The target is an endonuclease from Flavobacteriaceae.

Target sequence: MKKSHVYFMTNKNNTVIYIGVTANLLKRVYEHKTKKYKSAFTSKYNCDKLVYFEEYSDITQAITREKQLKAGNRKKRKV

Starting nanobody, numbered sequentially along the chain: QVQLVESGGGSVQPGESLRLSCQASGRNSSPLITAWYRQAPGKQRELVARIFSDGITNYGDSAWGRFTISRDNTRNTVYLQMTSLNVEDTAVYYCNGFVWSDDDDNIVLAYWGRGTQVTVSS

Here is the predicted structure of the unmutated complex.
């Protein structure tokens, strides 16, 4: 059964974290390390060190978790 | 602009306790991750404890069983409760926080406080 992950990548100096979701963590980490993963920000910051992950039984659960983590980056509520 | 300010450091005797505080200020002051690091003279900086926005915590080996990290969201403050202190805990303790970037929804950026000195001596 294929597992999915929410994961964090960082750069050498731990100054930037990229948060991602994948159905194949090992392949995705390899893509980050070899700069095959396409994001301009991940290339700019050279985030190639896996520092955290959470495992889920399917990708939908991982996506839901990613949204929960990003909720802390939400806009101020309107009155 | 996010600012992290540590307080609560000082000089104590072995066996005593201290509570360090890290207060975040600024418009976007709810970090995804807040952590305490320490650096003793002549040594590399090392992780002491970390807390995520959802309350999950991790501890470094040096903190085993003696230190507790916690968060008070109403004060936007993260604490490090240190107990059973010994001479080897003498170091500058730094607050580190990862705060969401405005440039990309997948990116958080690191901020560091100036540090607070903890000295344990008999």
């Amino acid at each position: 059964m294929k597992k999915s992950h929410v994961y964090f990548m960082t750069n050498k100096n731990n100054t930037v974290i990229y948060i991602g979701v994948t159905a194949n963590l090992l392949k995705r980490v390899y893509e980050h390390k070899t700069k095959k993963y396409k994001s301009a920000f991940t290339s700019k910051y050279n985030c190639d060190k896996l520092v955290y992950f959470e495992e889920y039984s399917d990708i939908t659960q991982a996506i839901t978790r990613e949204k929960q983590l990003k909720a802390g980056n939400r806009k101020k509520r309107k009155v | 602009q996010v600012q992290l300010v540590e307080s609560g450091g000082g000089s104590v005797q072995p066996g005593e306790s201290l509570r360090l505080s890290c207060q975040a200020s600024g418009r976007n002051s709810s970090p995804l991750i807040t952590a305490w690091y320490r650096q003793a003279p002549g040594k590399q900086r090392e992780l002491v404890a970390r807390i995520f926005s959802d309350g999950i915590t991790n501890y470094g080996d040096s903190a085993w069983g003696r230190f507790t990290i916690s968060r008070d969201n109403t004060r936007n403050t993260v604490y490090l409760q240190m107990t059973s202190l010994n001479v080897e805990d003498t170091a500058v303790y730094y607050c580190n926080g990862f705060v969401w970037s405005d440039d990309d929804d997948n990116i958080v950026l690191a901020y560091w406080g100036r540090g607070t000195q903890v000295t344990v001596s008999s």

The structures and binding effects described here all come from computation, not from measurement.

## Round 1: D103R, D105M, I107P

In the starting binder's CDR3, Asp103 rests on target Phe41, Asp105 grazes target Lys70 and Asn73, and Ile107 packs against target Val16, Tyr18 and Phe41. The edits are predicted to render the binder far less potent, and no reliable complex emerges. Proline may distort the stretch that pairs with a target strand, though any of the edits could be responsible. The starting design remains the parent.

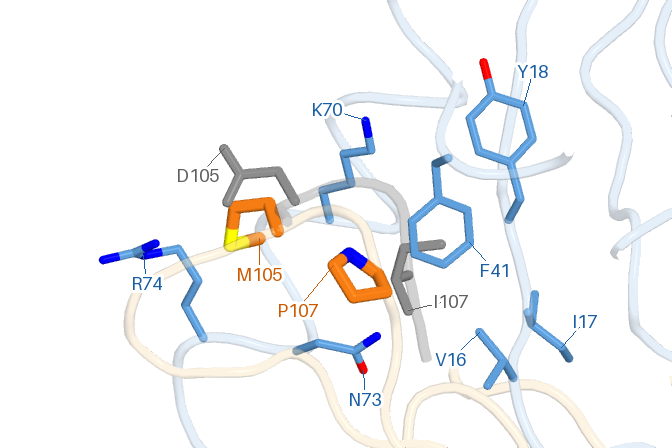
I107P and D105M near target Val16, Tyr18, Phe41 and Lys70, with old side chains gray, new ones orange and target residues blue. In every panel, a dashed line is a polar contact in that particular model; the text goes by what most predictions agree on, which may be fewer bonds.

## Round 2: D54E, D104V, I107M

Asp54 in CDR2 forms a salt bridge with target Arg65, while Asp104 and Ile107 both touch target Phe41. In this variant the predicted interaction is greatly weakened, so the parent stays. There is no trustworthy pose to inspect. Both variants so far replace Ile107, hinting that its branched, hydrophobic shape matters.

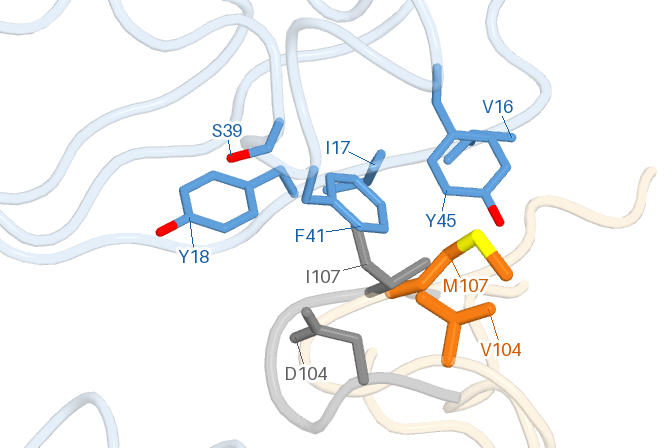
I107M and D104V beside target Val16, Tyr18, Phe41 and Tyr45.

## Round 3: S53F, V108L

Ser53 in CDR2 has no lasting target contact. Val108 in CDR3 pairs backbones with target Ile17 and packs on target Ile17 and Ile19. With these edits, the binder is expected to bind about equally well, and the parent is kept. Phe53 reaches target Leu69 and Leu108 retains valine's contacts, but binder Leu32 loses target Ile19 and binder Leu109 loses target Val16. Gains and losses may cancel.

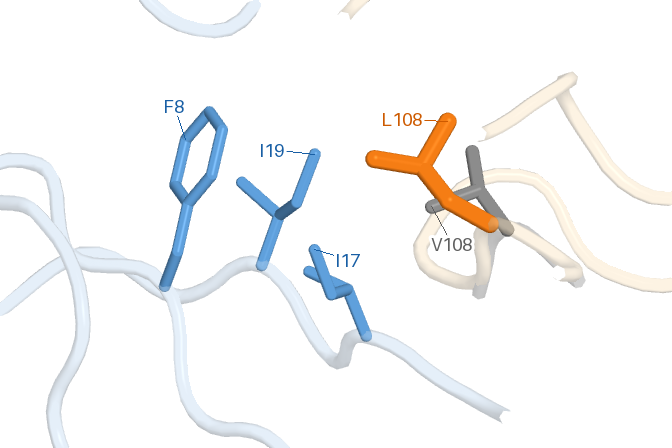
V108L with target Phe8, Ile17 and Ile19.

## Round 4: D105S, N106I, V108F

Asp105 lies at the fringe of the interface, and Val108 sits on target Ile17 and Ile19. Between them, Asn106 packs on target Tyr18 and hydrogen-bonds to target Lys70 and the Ile19 backbone. The edits are predicted to weaken binding sharply and are dropped. No convincing complex forms. Isoleucine cannot make asparagine's side-chain hydrogen bonds, and phenylalanine may be too bulky for the strand surface.

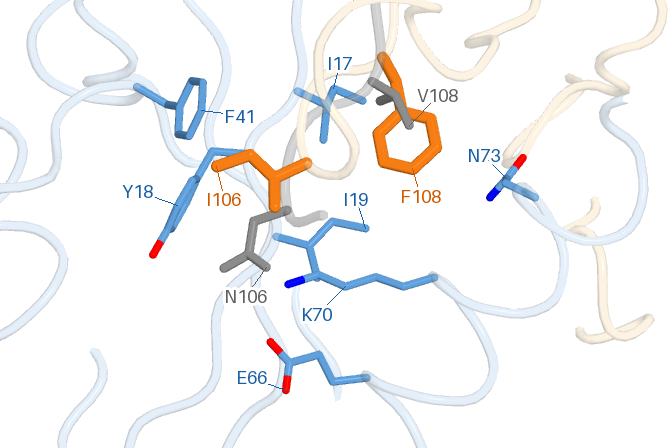
V108F and N106I among target Ile17, Tyr18, Ile19 and Lys70.

## Round 5: D104I, D105S

Asp104 leans on target Phe41, and Asp105 only brushes target Lys70 and Asn73. If these edits were made, predicted binding would be essentially untouched, so the parent stands. Ile104 still meets Phe41, while Ser105 has no stable partner. Neither charge seems necessary, which points to the other edits as the trouble in round 4.

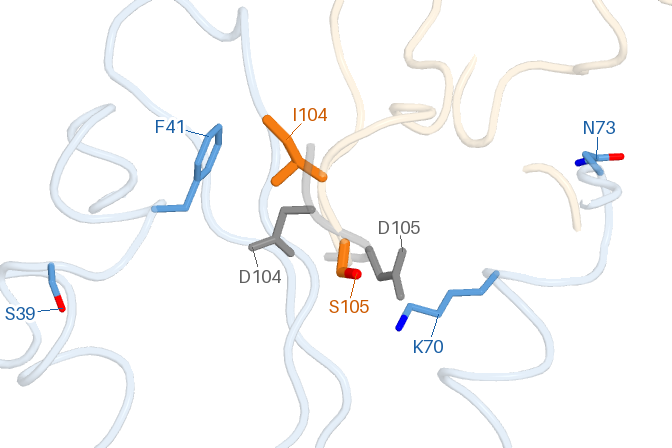
D104I and D105S near target Phe41, Lys70 and Asn73.

## Round 6: N28F, D103E, A110S

Asn28 in CDR1 has no regular target contact, and Asp103 touches target Phe41. Ala110 in CDR3 packs on target Thr15 and pairs with its backbone. The edits render the binder less potent in the prediction and are not kept. Phe28 finds no partner, Glu103 and Ser110 keep the old contacts, and binder Ile107 loses target Val16. That lost packing may contribute, but its cause is unclear.

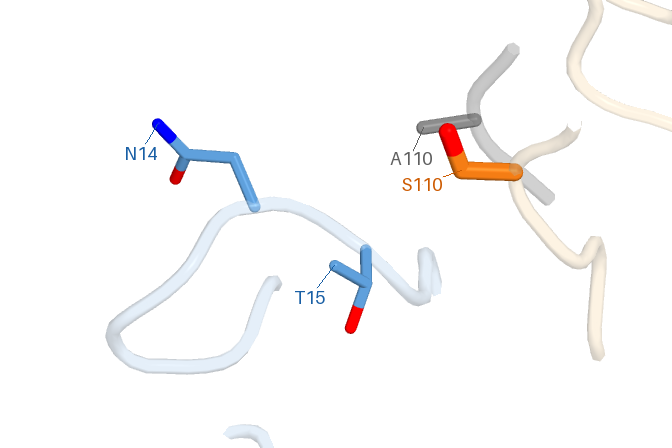
A110S next to target Asn14 and Thr15.

## Round 7: D104A, D105P, V108L

Asp104 contacts target Phe41, Asp105 skims target Lys70 and Asn73, and Val108 covers target Ile17 and Ile19. In this variant the modelled interaction is strengthened, and it becomes the parent. Ala104 and Pro105 both pack on Phe41. Leu108 keeps valine's contacts, although binder Leu32 leaves Ile19. Proline may stiffen the loop while offering the aromatic ring a nonpolar surface, but its effect is not tested alone.

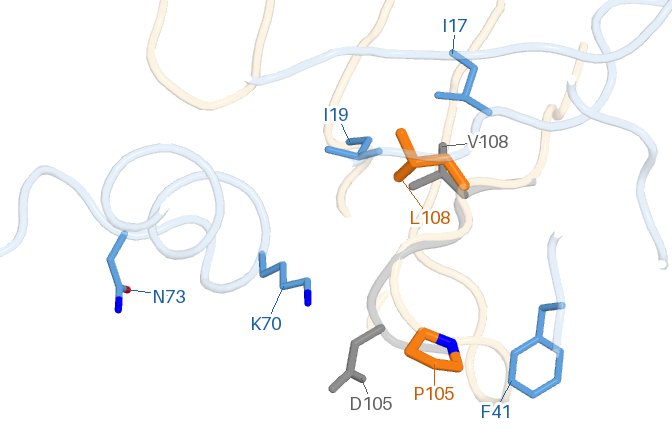
V108L and D105P with target Ile17, Ile19 and Phe41.

## Round 8: D54S, N106R, L108F

Asp54 pairs with target Arg65. Asn106 hydrogen-bonds to target Ile19, Glu66 and Lys70, and Leu108 packs on target Ile17 and Ile19. With these edits, the binder is expected to bind much worse, so the parent stays. Ser54 loses the salt bridge, Arg106 gains one to Glu66 but drops the Lys70 bond, and Phe108 no longer packs on Ile17. Binder Trp100 comes off target Ile19, Leu69 and Lys70. The larger side chains may crowd it out, a loss that new packing elsewhere does not offset.

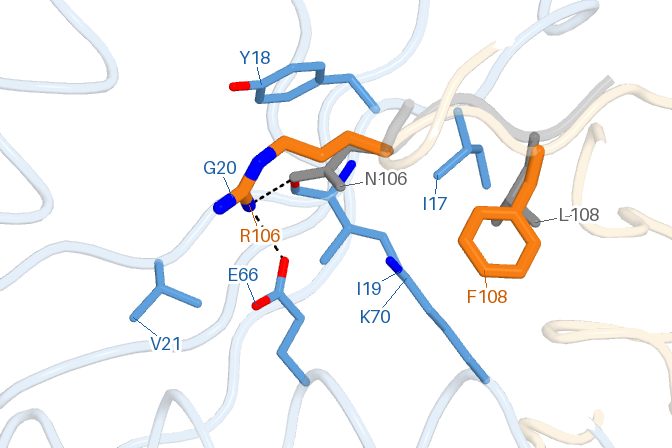
N106R and L108F among target Ile17, Ile19, Glu66 and Lys70.

## Round 9: A104D, N106D

Ala104 touches target Phe41, while Asn106 ties CDR3 to target Tyr18, Ile19, Glu66 and Lys70. The pair is predicted to weaken binding severely and is discarded. Asp104 gains a salt bridge to target Lys44 and a hydrogen bond to target Tyr45. Asp106 forms a salt bridge with Lys70 but loses the other contacts, including the backbone pairing. Aspartate lacks asparagine's side-chain hydrogen-bond donor, and new charge pairs apparently cannot replace that network.

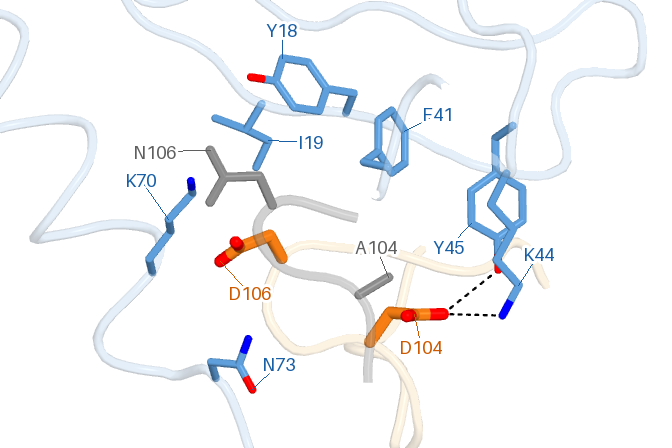
N106D and A104D near target Ile19, Lys44, Tyr45 and Lys70.

## Round 10: I33F, I56F, I107V

Ile33 in CDR1 packs on target Phe8, and Ile56 in CDR2 grazes target Arg65. Ile107 spans target Val16, Tyr18, Phe41 and Tyr45. If these edits were made, predicted binding would be compromised, so the parent is retained. Phe33 adds target Ile17 and Phe56 brushes target Tyr52, but Val107 keeps only Phe41. Valine is probably too short to fill this largely aromatic patch.

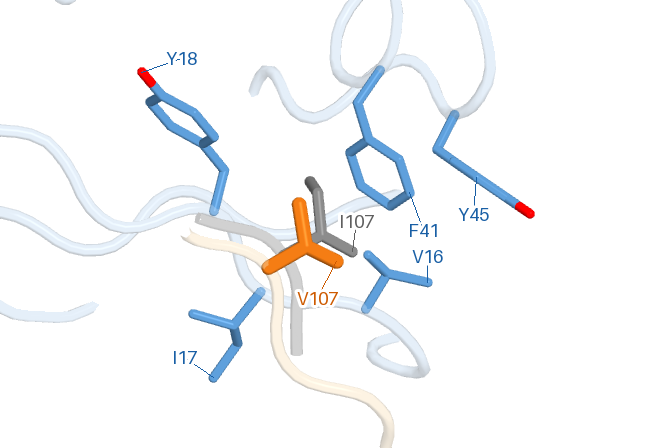
I107V facing target Val16, Tyr18, Phe41 and Tyr45.

## Round 11: F98W, W100F, D103R

In CDR3, Phe98 lies on target Val16 and Ile17, and Asp103 scarcely reaches target Phe41. Trp100 packs on target Ile19, Leu69 and Lys70 and hydrogen-bonds to the Leu69 backbone. The edits are predicted to render the binder neither more nor less potent, and the parent stays. Trp98 extends to target Asn14 and Thr15, Phe100 keeps the packing without the hydrogen bond, and Arg103 has no settled contact. Either ring seems workable at both aromatic positions in this combination.

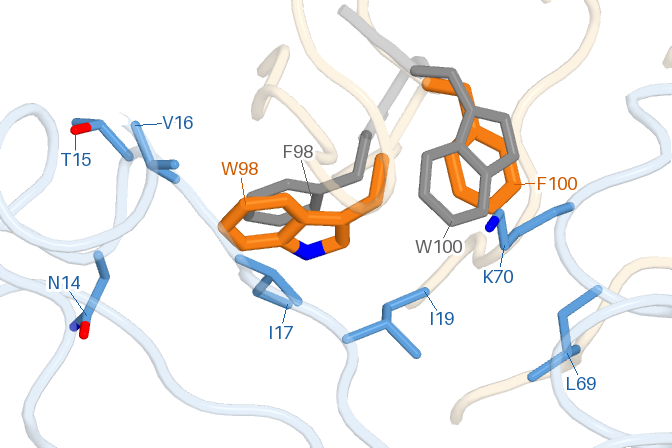
F98W and W100F against target Thr15, Val16, Ile17, Ile19 and Leu69.

## Round 12: A104D, L108A, L109F

Ala104 meets target Phe41, Leu108 packs on target Ile17 and Ile19, and Leu109 lightly touches target Thr15 and Val16. In this variant the computed interaction is roughly preserved, leaving the parent in place. Ala108 keeps only its backbone bond, while Phe109 packs on target Val16 and Tyr45, and Asp104 again engages target Lys44 and Tyr45. These gains may balance the lost packing. Since A104D is tolerated here, N106D is the likelier culprit in round 9.

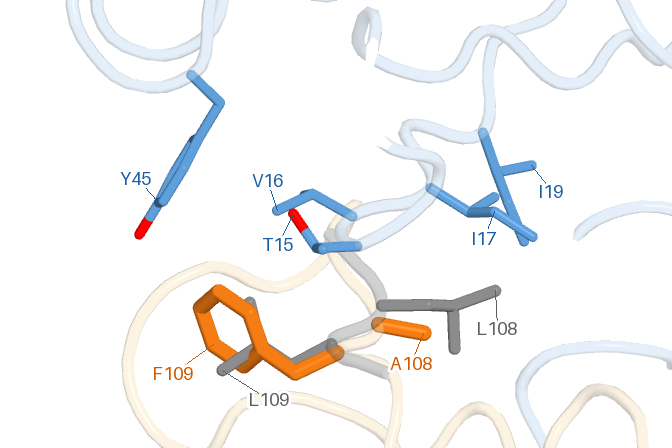
L108A and L109F beside target Val16, Ile17, Ile19 and Tyr45.

## Round 13: I56P, P105L, L108F

Ile56 is in slight contact with target Arg65, Pro105 rests on target Phe41, and Leu108 covers target Ile17 and Ile19. With these edits, the binder is expected to bind far worse, and they are set aside. The pose moves, and neither Pro56 nor Leu105 holds a contact. Phe108 trades packing on Ile17 for target Asn73, while binder Trp100 loses target Ile19 and Leu69. The echo of round 8 suggests that a ring at 108 displaces Trp100.

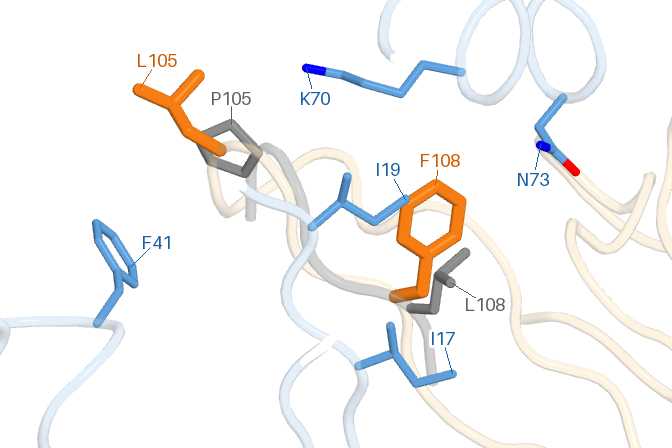
L108F and P105L with target Ile17, Ile19, Phe41 and Asn73.

## Round 14: S53F, A110L

Ser53 just reaches target Gly72, and Ala110 packs and pairs backbones with target Thr15. The edits are predicted to strengthen binding, and this design becomes the parent. The binder resettles with Phe53 against target Phe8, Tyr52, Arg65 and Leu69, while binder Ile33 and Phe52 give up their packing there. Leu110 keeps the Thr15 contacts, binder Phe98 gains Thr15, and binder Leu109 gains target Tyr45. Filling the largely hydrophobic site plausibly helps, but S53F brought no net gain in round 3, so Leu110 or the remodelled loop may also matter.

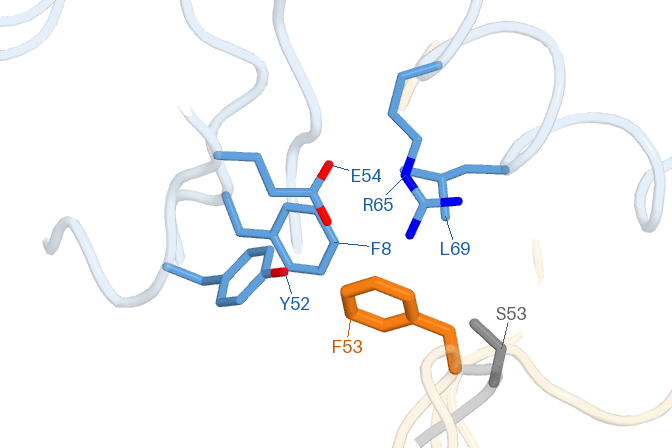
S53F among target Phe8, Tyr52, Arg65 and Leu69, with the old binder overlaid on the new pose.

## Round 15: S29R, F53R, L108I

Ser29 in CDR1 has no consistent partner. Phe53 sits among target Phe8, Tyr52, Arg65 and Leu69, and Leu108 lies on target Ile17 and Ile19. If these edits were made, predicted binding would be badly compromised, so the parent stays. The pose changes, with Arg53 only grazing target Gly72 and Asn73, and binder Phe98 losing target Val16. Arg29 stays unengaged and Ile108 keeps leucine's contacts. The likeliest cause is Arg53, whose charge suits neither the hydrophobic site nor Arg65.

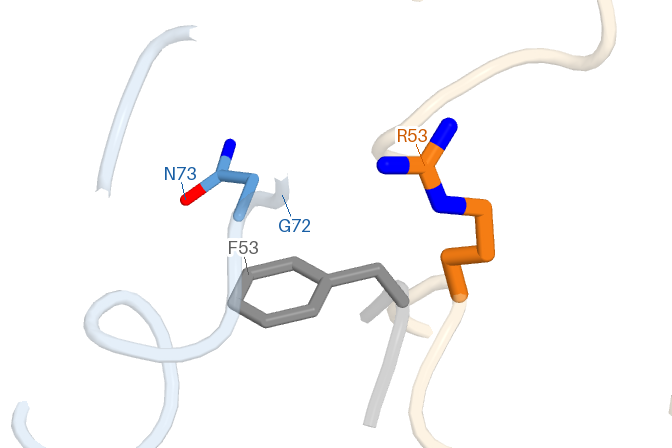
F53R near target Gly72 and Asn73, with the old binder overlaid on the new pose.

## Round 16: S30Q, F52D, N58E

In the parent, Ser30 in CDR1 and Phe52 and Asn58 in CDR2 all lack persistent target contacts. The edits are predicted to render the binder more potent, and all are carried forward. Gln30 packs on target Asn73, while Asp52 and Glu58 make no stable contact. Binder Asp54 forms a salt bridge with target Arg65, though it also comes close to the like-charged target Glu54. Glutamine's reach may help, as may extra negative charge facing a basic target, but the contributions cannot be separated.

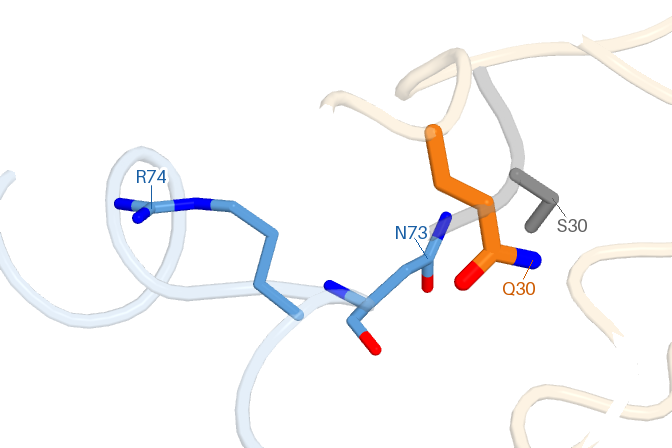
S30Q by target Asn73 and Arg74, with the old binder overlaid on the new pose.

## Round 17: P31A, F98L

The backbone of Pro31 in CDR1 hydrogen-bonds to target Asn73, and Phe98 covers target Thr15, Val16 and Ile17. In this variant the predicted interaction is much weaker, and the parent is kept. With no dependable pose, the cause is uncertain. Leucine may cover too little of a surface that accepted tryptophan, or alanine may loosen CDR1.

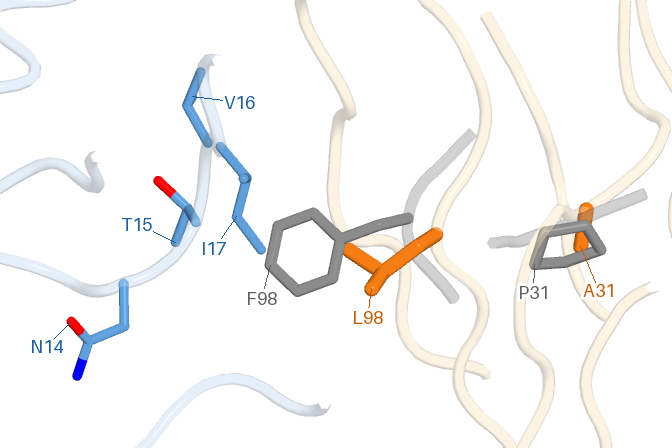
F98L and P31A, with target Asn14, Thr15, Val16 and Ile17.

## Round 18: L108V, L109D

Leu108 packs on target Ile17 and Ile19, and Leu109 on target Val16 and Tyr45. With these edits, the binder is expected to bind much more poorly, so both are dropped. No credible complex is found. Valine served at 108 in the starting design, so suspicion falls on Asp109, which would press a charge against a hydrophobic surface.

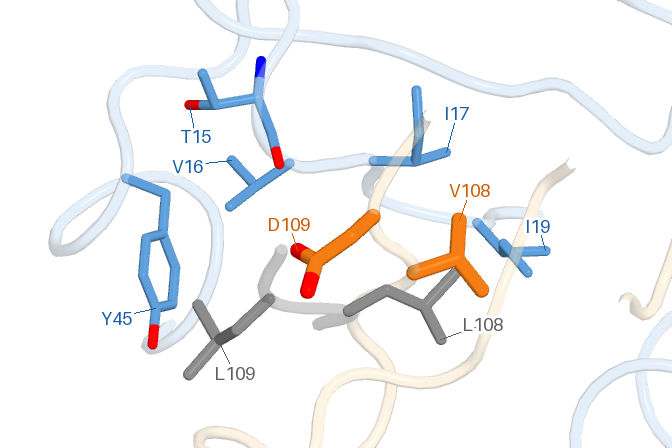
L108V and L109D near target Val16, Ile17, Ile19 and Tyr45.

## Round 19: I33V, W100F, L108E

Ile33 brushes target Ile17, Trp100 packs on target Ile19, Leu69 and Lys70, and Leu108 lies on target Ile17 and Ile19. The edits are predicted to weaken binding greatly, and the parent stands. Val33 and Phe100 hold no contacts, and Glu108 keeps its backbone bond but packs only on Ile19. Binder Asn106 loses hydrogen bonds to Ile19 and target Glu66. Phe100 packed well in round 11, so the charge at 108 is the more likely disruption.

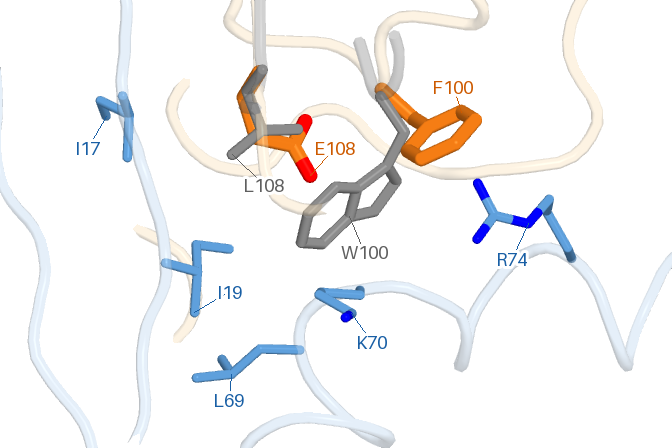
L108E and W100F beside target Ile17, Ile19, Leu69 and Lys70.

## What the target wants

The best design is the one from round 16, carrying S30Q, F52D, S53F, N58E, D104A, D105P, V108L and A110L. It is predicted to bind far better than the starting nanobody, with a confidently modelled interface.

Final sequence: QVQLVESGGGSVQPGESLRLSCQASGRNSQPLITAWYRQAPGKQRELVARIDFDGITEYGDSAWGRFTISRDNTRNTVYLQMTSLNVEDTAVYYCNGFVWSDDAPNILLLYWGRGTQVTVSS

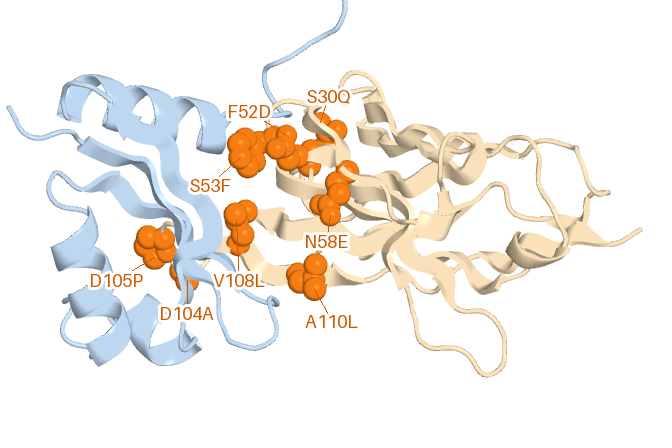
The whole final complex, with the target pale blue, the binder pale orange and side chains that differ from the start as orange spheres.

The predictions favor a CDR3 that runs along the target's strand, with binder positions 106, 108 and 110 pairing backbones with target Ile19, Ile17 and Thr15. Position 106 prefers asparagine, whose small, neutral amide fits a hydrogen-bond network with target Ile19, Glu66 and Lys70. Isoleucine suits 107, a nonpolar, nonaromatic residue such as leucine suits 108, and a large hydrophobic residue suits 109. Aromatic rings at 98 and 100 cover the target's Thr15 to Ile17 stretch and its Ile19 and Leu69 patch. Ala104 and Pro105 fit against target Phe41, though this part of the loop is more forgiving.

Outside CDR3, the favored arrangement has binder Phe53 among target Phe8, Tyr52, Arg65 and Leu69, binder Asp54 paired with Arg65, and binder Gln30 and Pro31 meeting target Asn73.

The predictions argue against replacing Asn106, shortening Ile107, putting phenylalanine at 108, or placing charges at 53, 108 or 109, and they advise caution with Pro31 and the ring at 98. Because edits come in groups, these preferences are inferences. In these models, a new salt bridge does not make up for lost hydrogen bonding and packing along the target's strand.